The target was a bacterial mRNA-degrading endonuclease, and the binder was a nanobody, a single antibody domain with three binding loops (CDR1, CDR2 and CDR3) on a supporting framework.

Target sequence: MVAKPKYIPARGDIVKFDFDPTLGREQAGYRPALIVTSKGFNRATGLALVCPITSKVKGFNLEVILPDGLNTTGVILAFQVKTVDWVERQIKYVESLPLEVMDEVAAKLHALID

Starting nanobody: QVQLVESGGGLVQAGGSLRLSCAASGSNYDFSSMGWYRQAPGKQREVVATSLSDGFTLYADSVKGRFTISRDNDKNTVDLQMNNLKPEDTADYYCRALYTPGEYEIESYWGQGTQVTVSS

This is the structural model for those sequences.
């Protein structure tokens, strides 16, 4: 079977995918997240590190507020980085972050490691 | 057709060891990654360990220090040495290979799985 061209997540991409299969009061549909690992790593491993994006702002220092003018609204939760098998999930590209915002996210992720 | 065949599963007492083996056949592909996933009853399938063709390895936090992945690119085989096994390691273990022939082409292949049961 010939595979169709497949989107490969790249650092700085905002994507949507179905997080945990939660049954609950709120809609579980595709939710936004930021890709933080490089395209080369993501392609080679089939994995990616992602930061969730939420509309529920708590004001913690490790949140990065998305700038006005993007299709995605809310805050990036750099503290809640997680590993996702993006090959097996139905991941959908939304948009790419401006470099300035991605630099802020990277700085906060480095603070977690250092 | 690419086929991944696992072996080495079984029943073992806690603290024991098992070695899983997986061989890819039906192609001469240079897989970008080969690795192991597991699925315990009632849980989602999770990555255990993966090995890239250049020797880079990744491990789930829960298995670091206990499991060792090794890969032979010429034979298209990947093994998982599992030491100090715990009851929570009980799961179906699946071999996975990823073939990336072009920048936008990704093919994922799975074995049929091998059962590992760790009794307390």
């Amino acid at each position: 079977m010939v595979a169709k061209p497949k989107y490969i997540p790249a650092r700085g991409d905002i994507v949507k995918f179905d997080f945990d299969p939660t049954l609950g009061r709120e809609q579980a549909g595709y939710r936004p997240a930021l890709i933080v690992t490089s395209k080369g790593f993501n392609r080679a491993t089939g994995l990616a590190l992602v930061c969730p994006i939420t509309s529920k702002v708590k004001g913690f220092n490790l949140e990065v507020i998305l700038p006005d003018g993007l299709n995605t609204t809310g805050v990036i939760l750099a503290f809640q980085v997680k590993t996702v098998d993006w090959v097996e999930r139905q991941i959908k590209y939304v948009e790419s972050l401006p470099l300035e915002v991605m630099d802020e996210v990277a700085a906060k992720l480095h603070a977690l490691i250092d | 057709q690419v086929q991944l065949v696992e072996s080495g599963g079984g029943l073992v007492q806690a603290g024991g060891s098992l070695r899983l083996s997986c061989a890819a056949s039906g192609s001469n592909y240079d897989f970008s990654s080969m690795g192991w996933y597991r699925q315990a009853p009632g849980k989602q399938r999770e990555v255990v360990a993966t090995s890239l063709s250049d020797g880079f390895t990744l491990y789930a936090d829960s298995v670091k220090g206990r499991f060792t992945i090794s890969r032979d690119n010429d034979k298209n085989t990947v093994d998982l040495q599992m030491n100090n096994l715990k009851p929570e390691d009980t799961a179906d273990y699946y071999c996975r290979a990823l073939y990336t022939p072009g920048e936008y082409e990704i093919e994922s292949y799975w074995g049929q799985g091998t059962q590992v049961t760790v009794s307390s």

The site on the target included one helical stretch carrying K39, F41, R43, A44 and T45, and another running from W86 to R89. Beside them lay the strand residues L47 and D85 and an N-terminal loop containing M1 to P5 and I8. Residues are numbered sequentially along each chain, not by an antibody scheme.

All structures and shifts in binding described here were computed, not measured. Each variant was compared with the template, meaning the best design up to that point.

## Variant 1: I to M at position 106

The first change replaced a branched CDR3 side chain with a flexible one. The starting nanobody had no reliable placement on the target, so I106 had no assignable partners. The modelled interaction got weaker. The variant could not be placed reliably either, leaving no contacts to explain the loss.

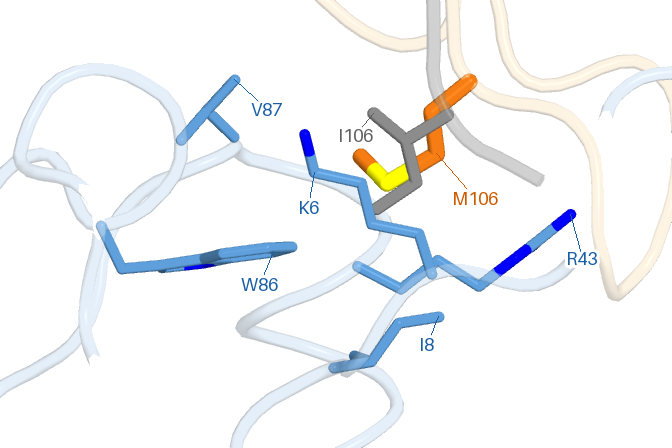
The change from I (gray) to M (orange) at position 106, with target residues including R43, W86 and V87 in blue. These views use one predicted model apiece and draw its polar contacts as dashes; the text follows the consensus of the predictions, so the two can differ.

## Variant 2: L to Y at position 52

In CDR2, L52, whose contacts were likewise unknown, became a larger, aromatic tyrosine. The calculation disfavored this change. The binding geometry stayed uncertain and offered no structural reason.

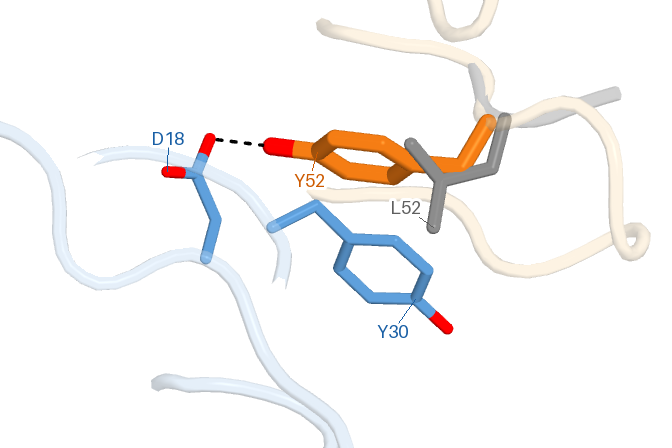
L to Y at position 52 near target D18 and Y30, with the template overlaid on the variant's pose.

## Variant 3: Y to L at position 29

Y29 in CDR1, also without established partners, gave up its ring and hydroxyl for an aliphatic leucine. The change was predicted to be neutral. No dependable pose emerged, and the starting design remained the template.

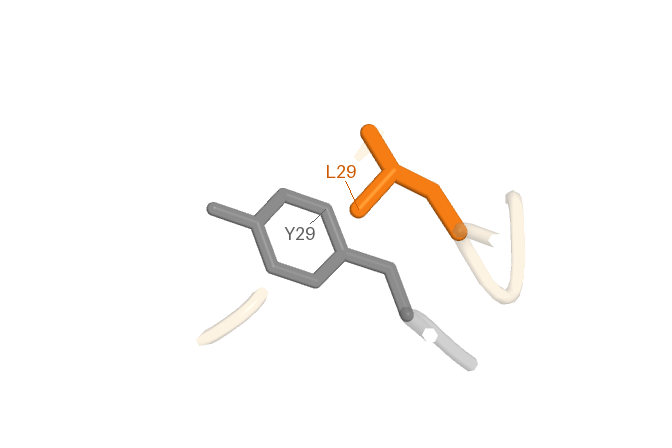
Y to L at position 29, with no target residue near enough to be shown.

## Variant 4: S to R at position 32

A long, positively charged arginine replaced the small S32 of CDR1, whose place at the interface was undefined. Predicted affinity was lower. With neither complex well determined, the loss could not be traced to size or to charge.

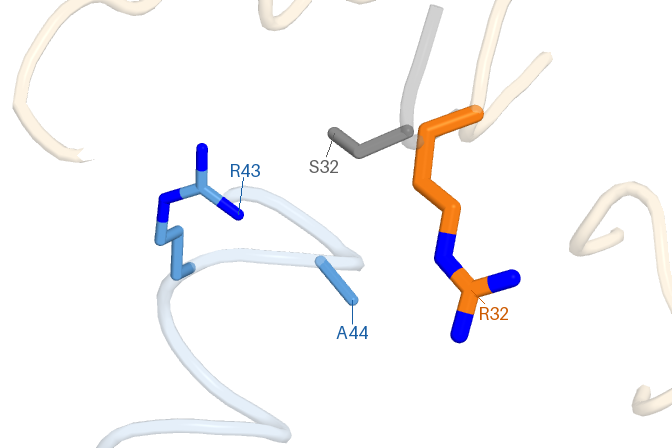
S to R at position 32, beside target R43 and A44.

## Variant 5: G to N at position 102

G102 in CDR3 had no trustworthy contacts when it was changed to asparagine, adding a small polar side chain. The modelled interaction stayed about the same. The nanobody's orientation was still unresolved, and glycine was kept.

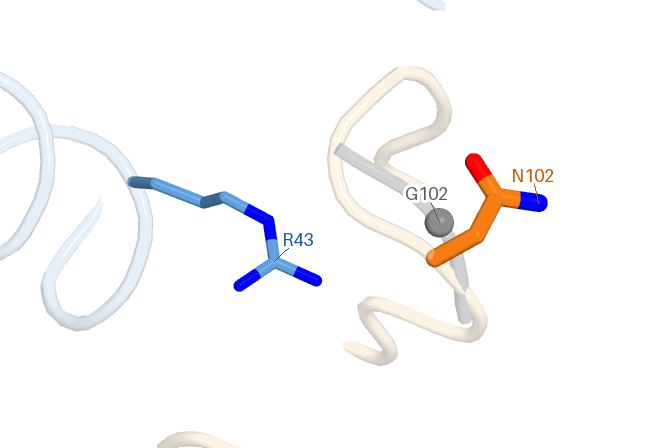
G to N at position 102, beside target R43.

## Variant 6: L to I at position 98

L98 in CDR3, another residue with no defined partners, was exchanged for its isomer isoleucine. Predicted affinity was far higher, and the variant became the template.

The nanobody now took up a credible pose, with I98 resting against target A44 and T45. Isoleucine branches closer to the backbone than leucine and favors extended conformations, so it may have fitted these small residues better or steadied the base of the loop. Shape mattered here even though size was unchanged.

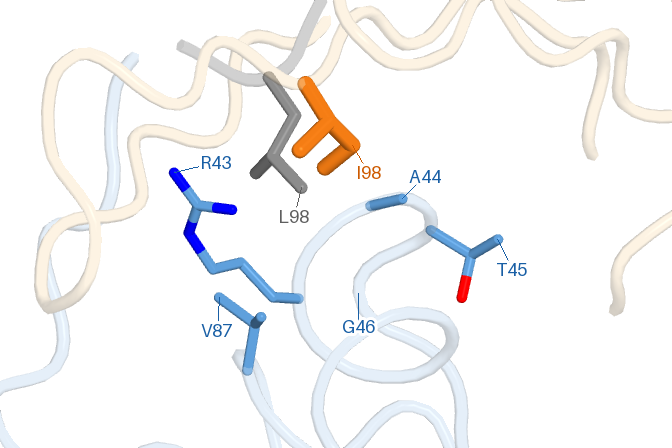
L to I at position 98, with target R43, A44, T45, G46 and V87.

## Variant 7: I to M at position 106

Methionine was tried again at this CDR3 position, now in the template carrying I98, where I106 lay against target P5, R43 and W86. The modelled interaction got stronger, and M106 was carried forward.

Methionine kept those partners and also reached target V87, probably because its longer, unbranched chain could follow this largely nonpolar surface. The same change had been disfavored in the starting design, which suggests that its value depended on the pose seen with I98.

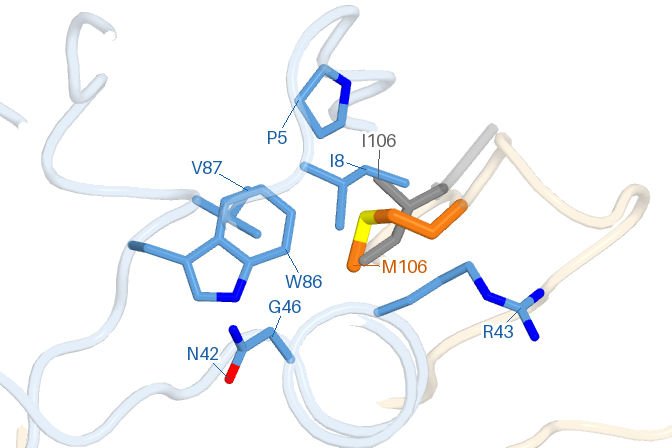
I to M at position 106, among target residues including P5, R43, W86 and V87.

## Variant 8: S to K at position 33

S33 in CDR1, which made a hydrogen bond to the backbone of target A44, became lysine. The change was computed to be strongly unfavorable, and the nanobody no longer had a well-defined pose. A serine bonded to the target's backbone must sit close to it, so there was probably little room for a long, charged replacement.

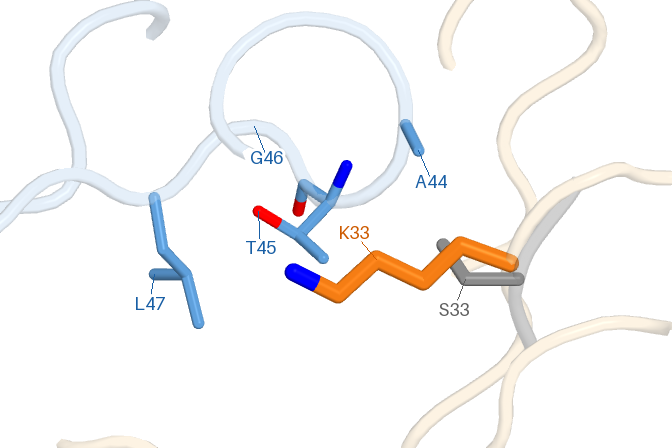
S to K at position 33 near target A44, T45, G46 and L47, with the variant overlaid on the template's pose.

## Variant 9: G to L at position 102

Leucine replaced G102, whose backbone formed a hydrogen bond from CDR3 to target R43. Predicted affinity was much lower, and the complex could no longer be modelled with confidence.

Glycine permits tight turns that a bulky leucine may have distorted. Asparagine had been neutral here, perhaps because it tolerates such turns better, or because that earlier template had no settled interface to lose.

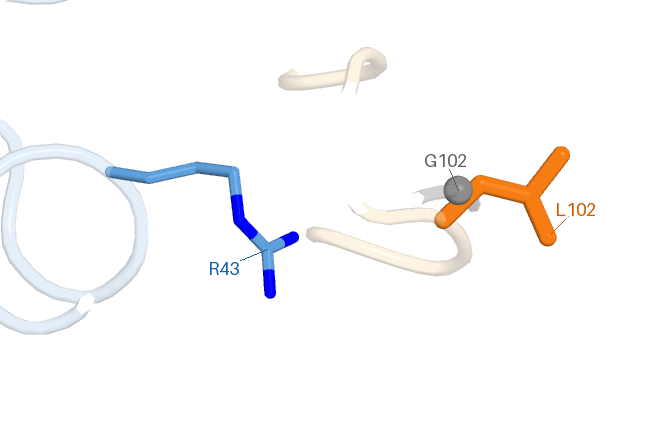
G to L at position 102, beside target R43.

## Variant 10: S to F at position 33

S33, the CDR1 partner of the target's A44 backbone, was next changed to phenylalanine. The calculation strongly disfavored it.

The ring lay against target T45, but the hydrogen bond was gone. Elsewhere, binder Q44 lost its hydrogen bond to target R89, binder V47 parted from target L47, and binder L58 from target F41. These losses suggest that the whole nanobody shifted. Since lysine also fared badly, bulk or the missing hydroxyl was a likelier cause than charge.

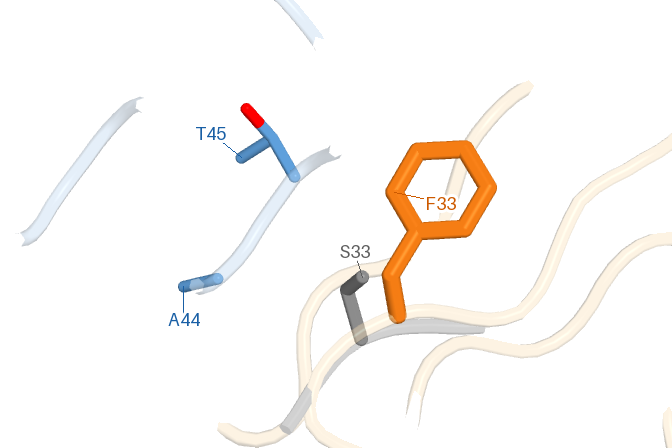
S to F at position 33, beside target A44 and T45.

## Variant 11: S to W at position 108

S108 in CDR3 shared a backbone-to-backbone hydrogen bond with target A3 and was changed to tryptophan. This was predicted to be highly deleterious.

The backbone bond survived, the ring touched target A3, K4, P5 and V87, and binder R96 gained a hydrogen bond to the backbone of target T45. Binder M106, however, lost contact with target V87. Tryptophan may have crowded the methionine aside, though the contacts do not readily explain so large a loss. Added contacts alone were a poor guide.

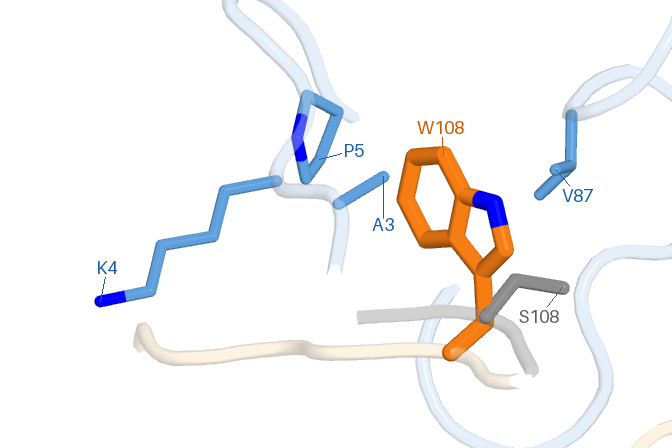
S to W at position 108, with target A3, K4, P5 and V87.

## Variant 12: T to H at position 100

Histidine took the place of T100, a CDR3 residue that leaned on target R43. The modelled interaction got much weaker, and the pose became uncertain. Compact, branched threonine may have supported the loop's shape around that arginine in a way the wider ring could not.

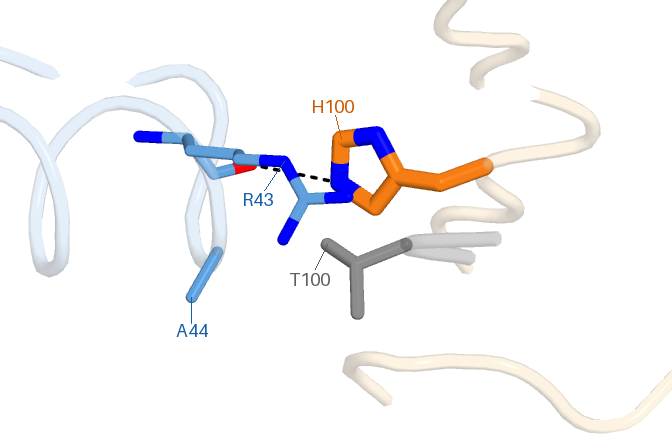
T to H at position 100, beside target R43 and A44.

## Variant 13: Y to N at position 104

Y104 in CDR3, which only grazed target I8 and K39, was shortened to asparagine. The change was computed to be favorable, and N104 joined I98 and M106 in the template.

The new residue formed a hydrogen bond to target K39. An amide oxygen suits a lysine's amino group, so the gain plausibly came from trading a poorly engaged ring for a defined polar contact.

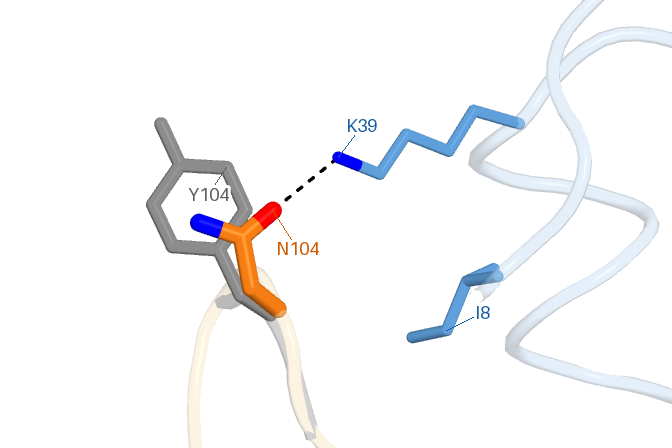
Y to N at position 104, with target I8 and K39.

## Variant 14: Y to V at position 109

At the end of CDR3, Y109 rested against target V2 and was changed to the smaller valine. Predicted affinity fell sharply, and no reliable pose remained. Valine is hydrophobic, but it probably lacked the reach and broad face needed to cover the target's N-terminal loop or to support CDR3 itself.

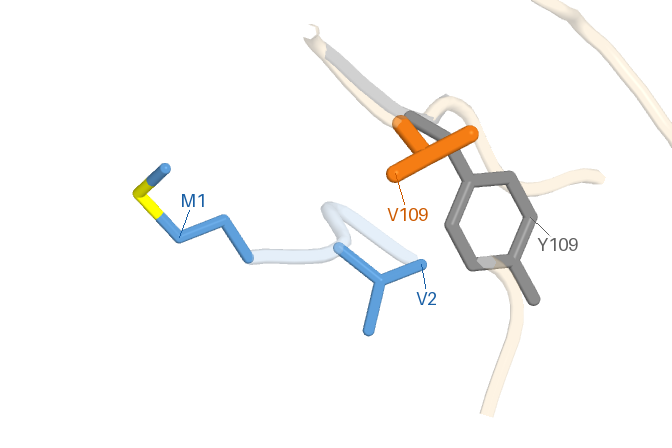
Y to V at position 109 near target M1 and V2, with the variant overlaid on the template's pose.

## Variant 15: E to M at position 107

E107 in CDR3, which lay along target K4 and formed a salt bridge with it, became an uncharged methionine. The calculation was essentially indifferent, so the template kept glutamate.

M107 lost the salt bridge but still touched target K4 and added target V2. The extra nonpolar contact may have offset the charge pair, which often contributes little when exposed to water.

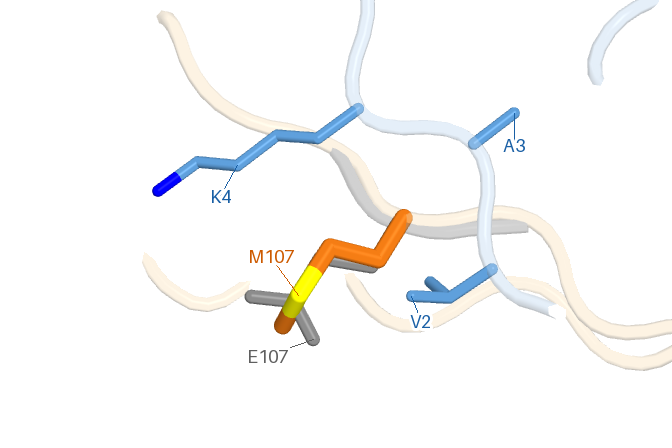
E to M at position 107, with target V2, A3 and K4.

## Variant 16: R to V at position 96

R96, at the start of CDR3, formed a salt bridge with target D85 and was replaced by valine. The change was predicted to be deleterious.

V96 made no consistent contact with the target. New contacts appeared elsewhere: binder Y37 met target D85, binder Q44 pressed against target R89, and binder W110 made a backbone hydrogen bond with target M1. These apparently did not make up for the lost charge pair.

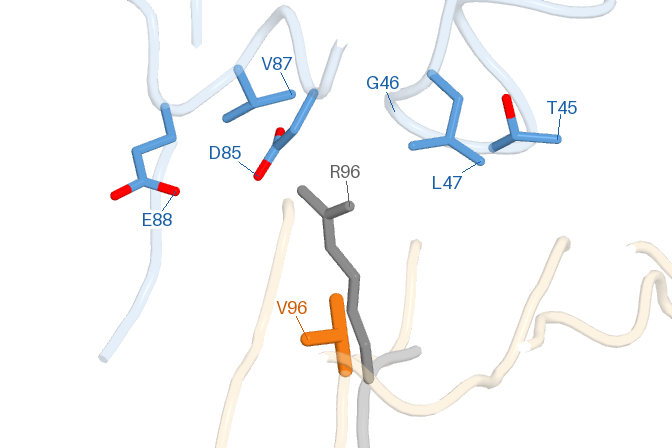
R to V at position 96, with target residues including T45, L47, D85 and E88.

## The resulting design

The best design was variant 13, combining L to I at position 98, I to M at position 106 and Y to N at position 104. Its predicted affinity was far higher than that of the starting nanobody, although its interface was modelled with only moderate confidence.

Final nanobody: QVQLVESGGGLVQAGGSLRLSCAASGSNYDFSSMGWYRQAPGKQREVVATSLSDGFTLYADSVKGRFTISRDNDKNTVDLQMNNLKPEDTADYYCRAIYTPGENEMESYWGQGTQVTVSS

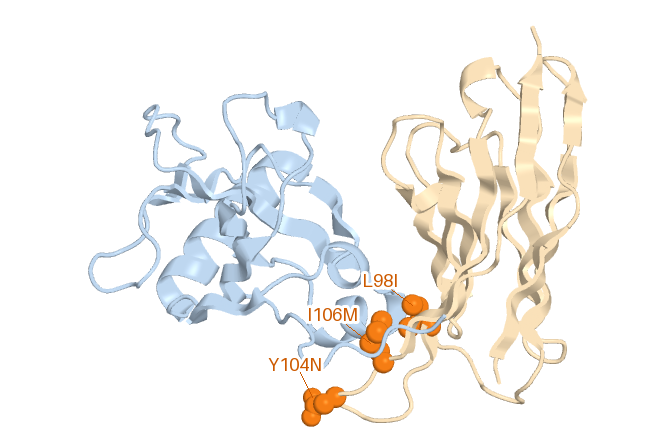
The whole final complex, with the target in pale blue, the nanobody in pale orange and the changed side chains as orange spheres.

The predictions favored an interface carried mainly by CDR3. They preferred isoleucine at binder position 98 against target A44 and T45 and, with that in place, a flexible hydrophobic residue at 106 across target P5, R43, W86 and V87. Position 104 did better with a short polar partner for target K39, and 109 with an aromatic ring against target V2. Arginine at 96 was worth keeping opposite target D85, whereas 107 accepted either glutamate or methionine.

Where the binder approached target R43, A44 and A3, the calculation favored small residues: serine at 33 and 108, threonine at 100 and glycine at 102. Bulky replacements at these positions were the clearest thing to avoid, as each sharply weakened the modelled interaction, even when it added contacts.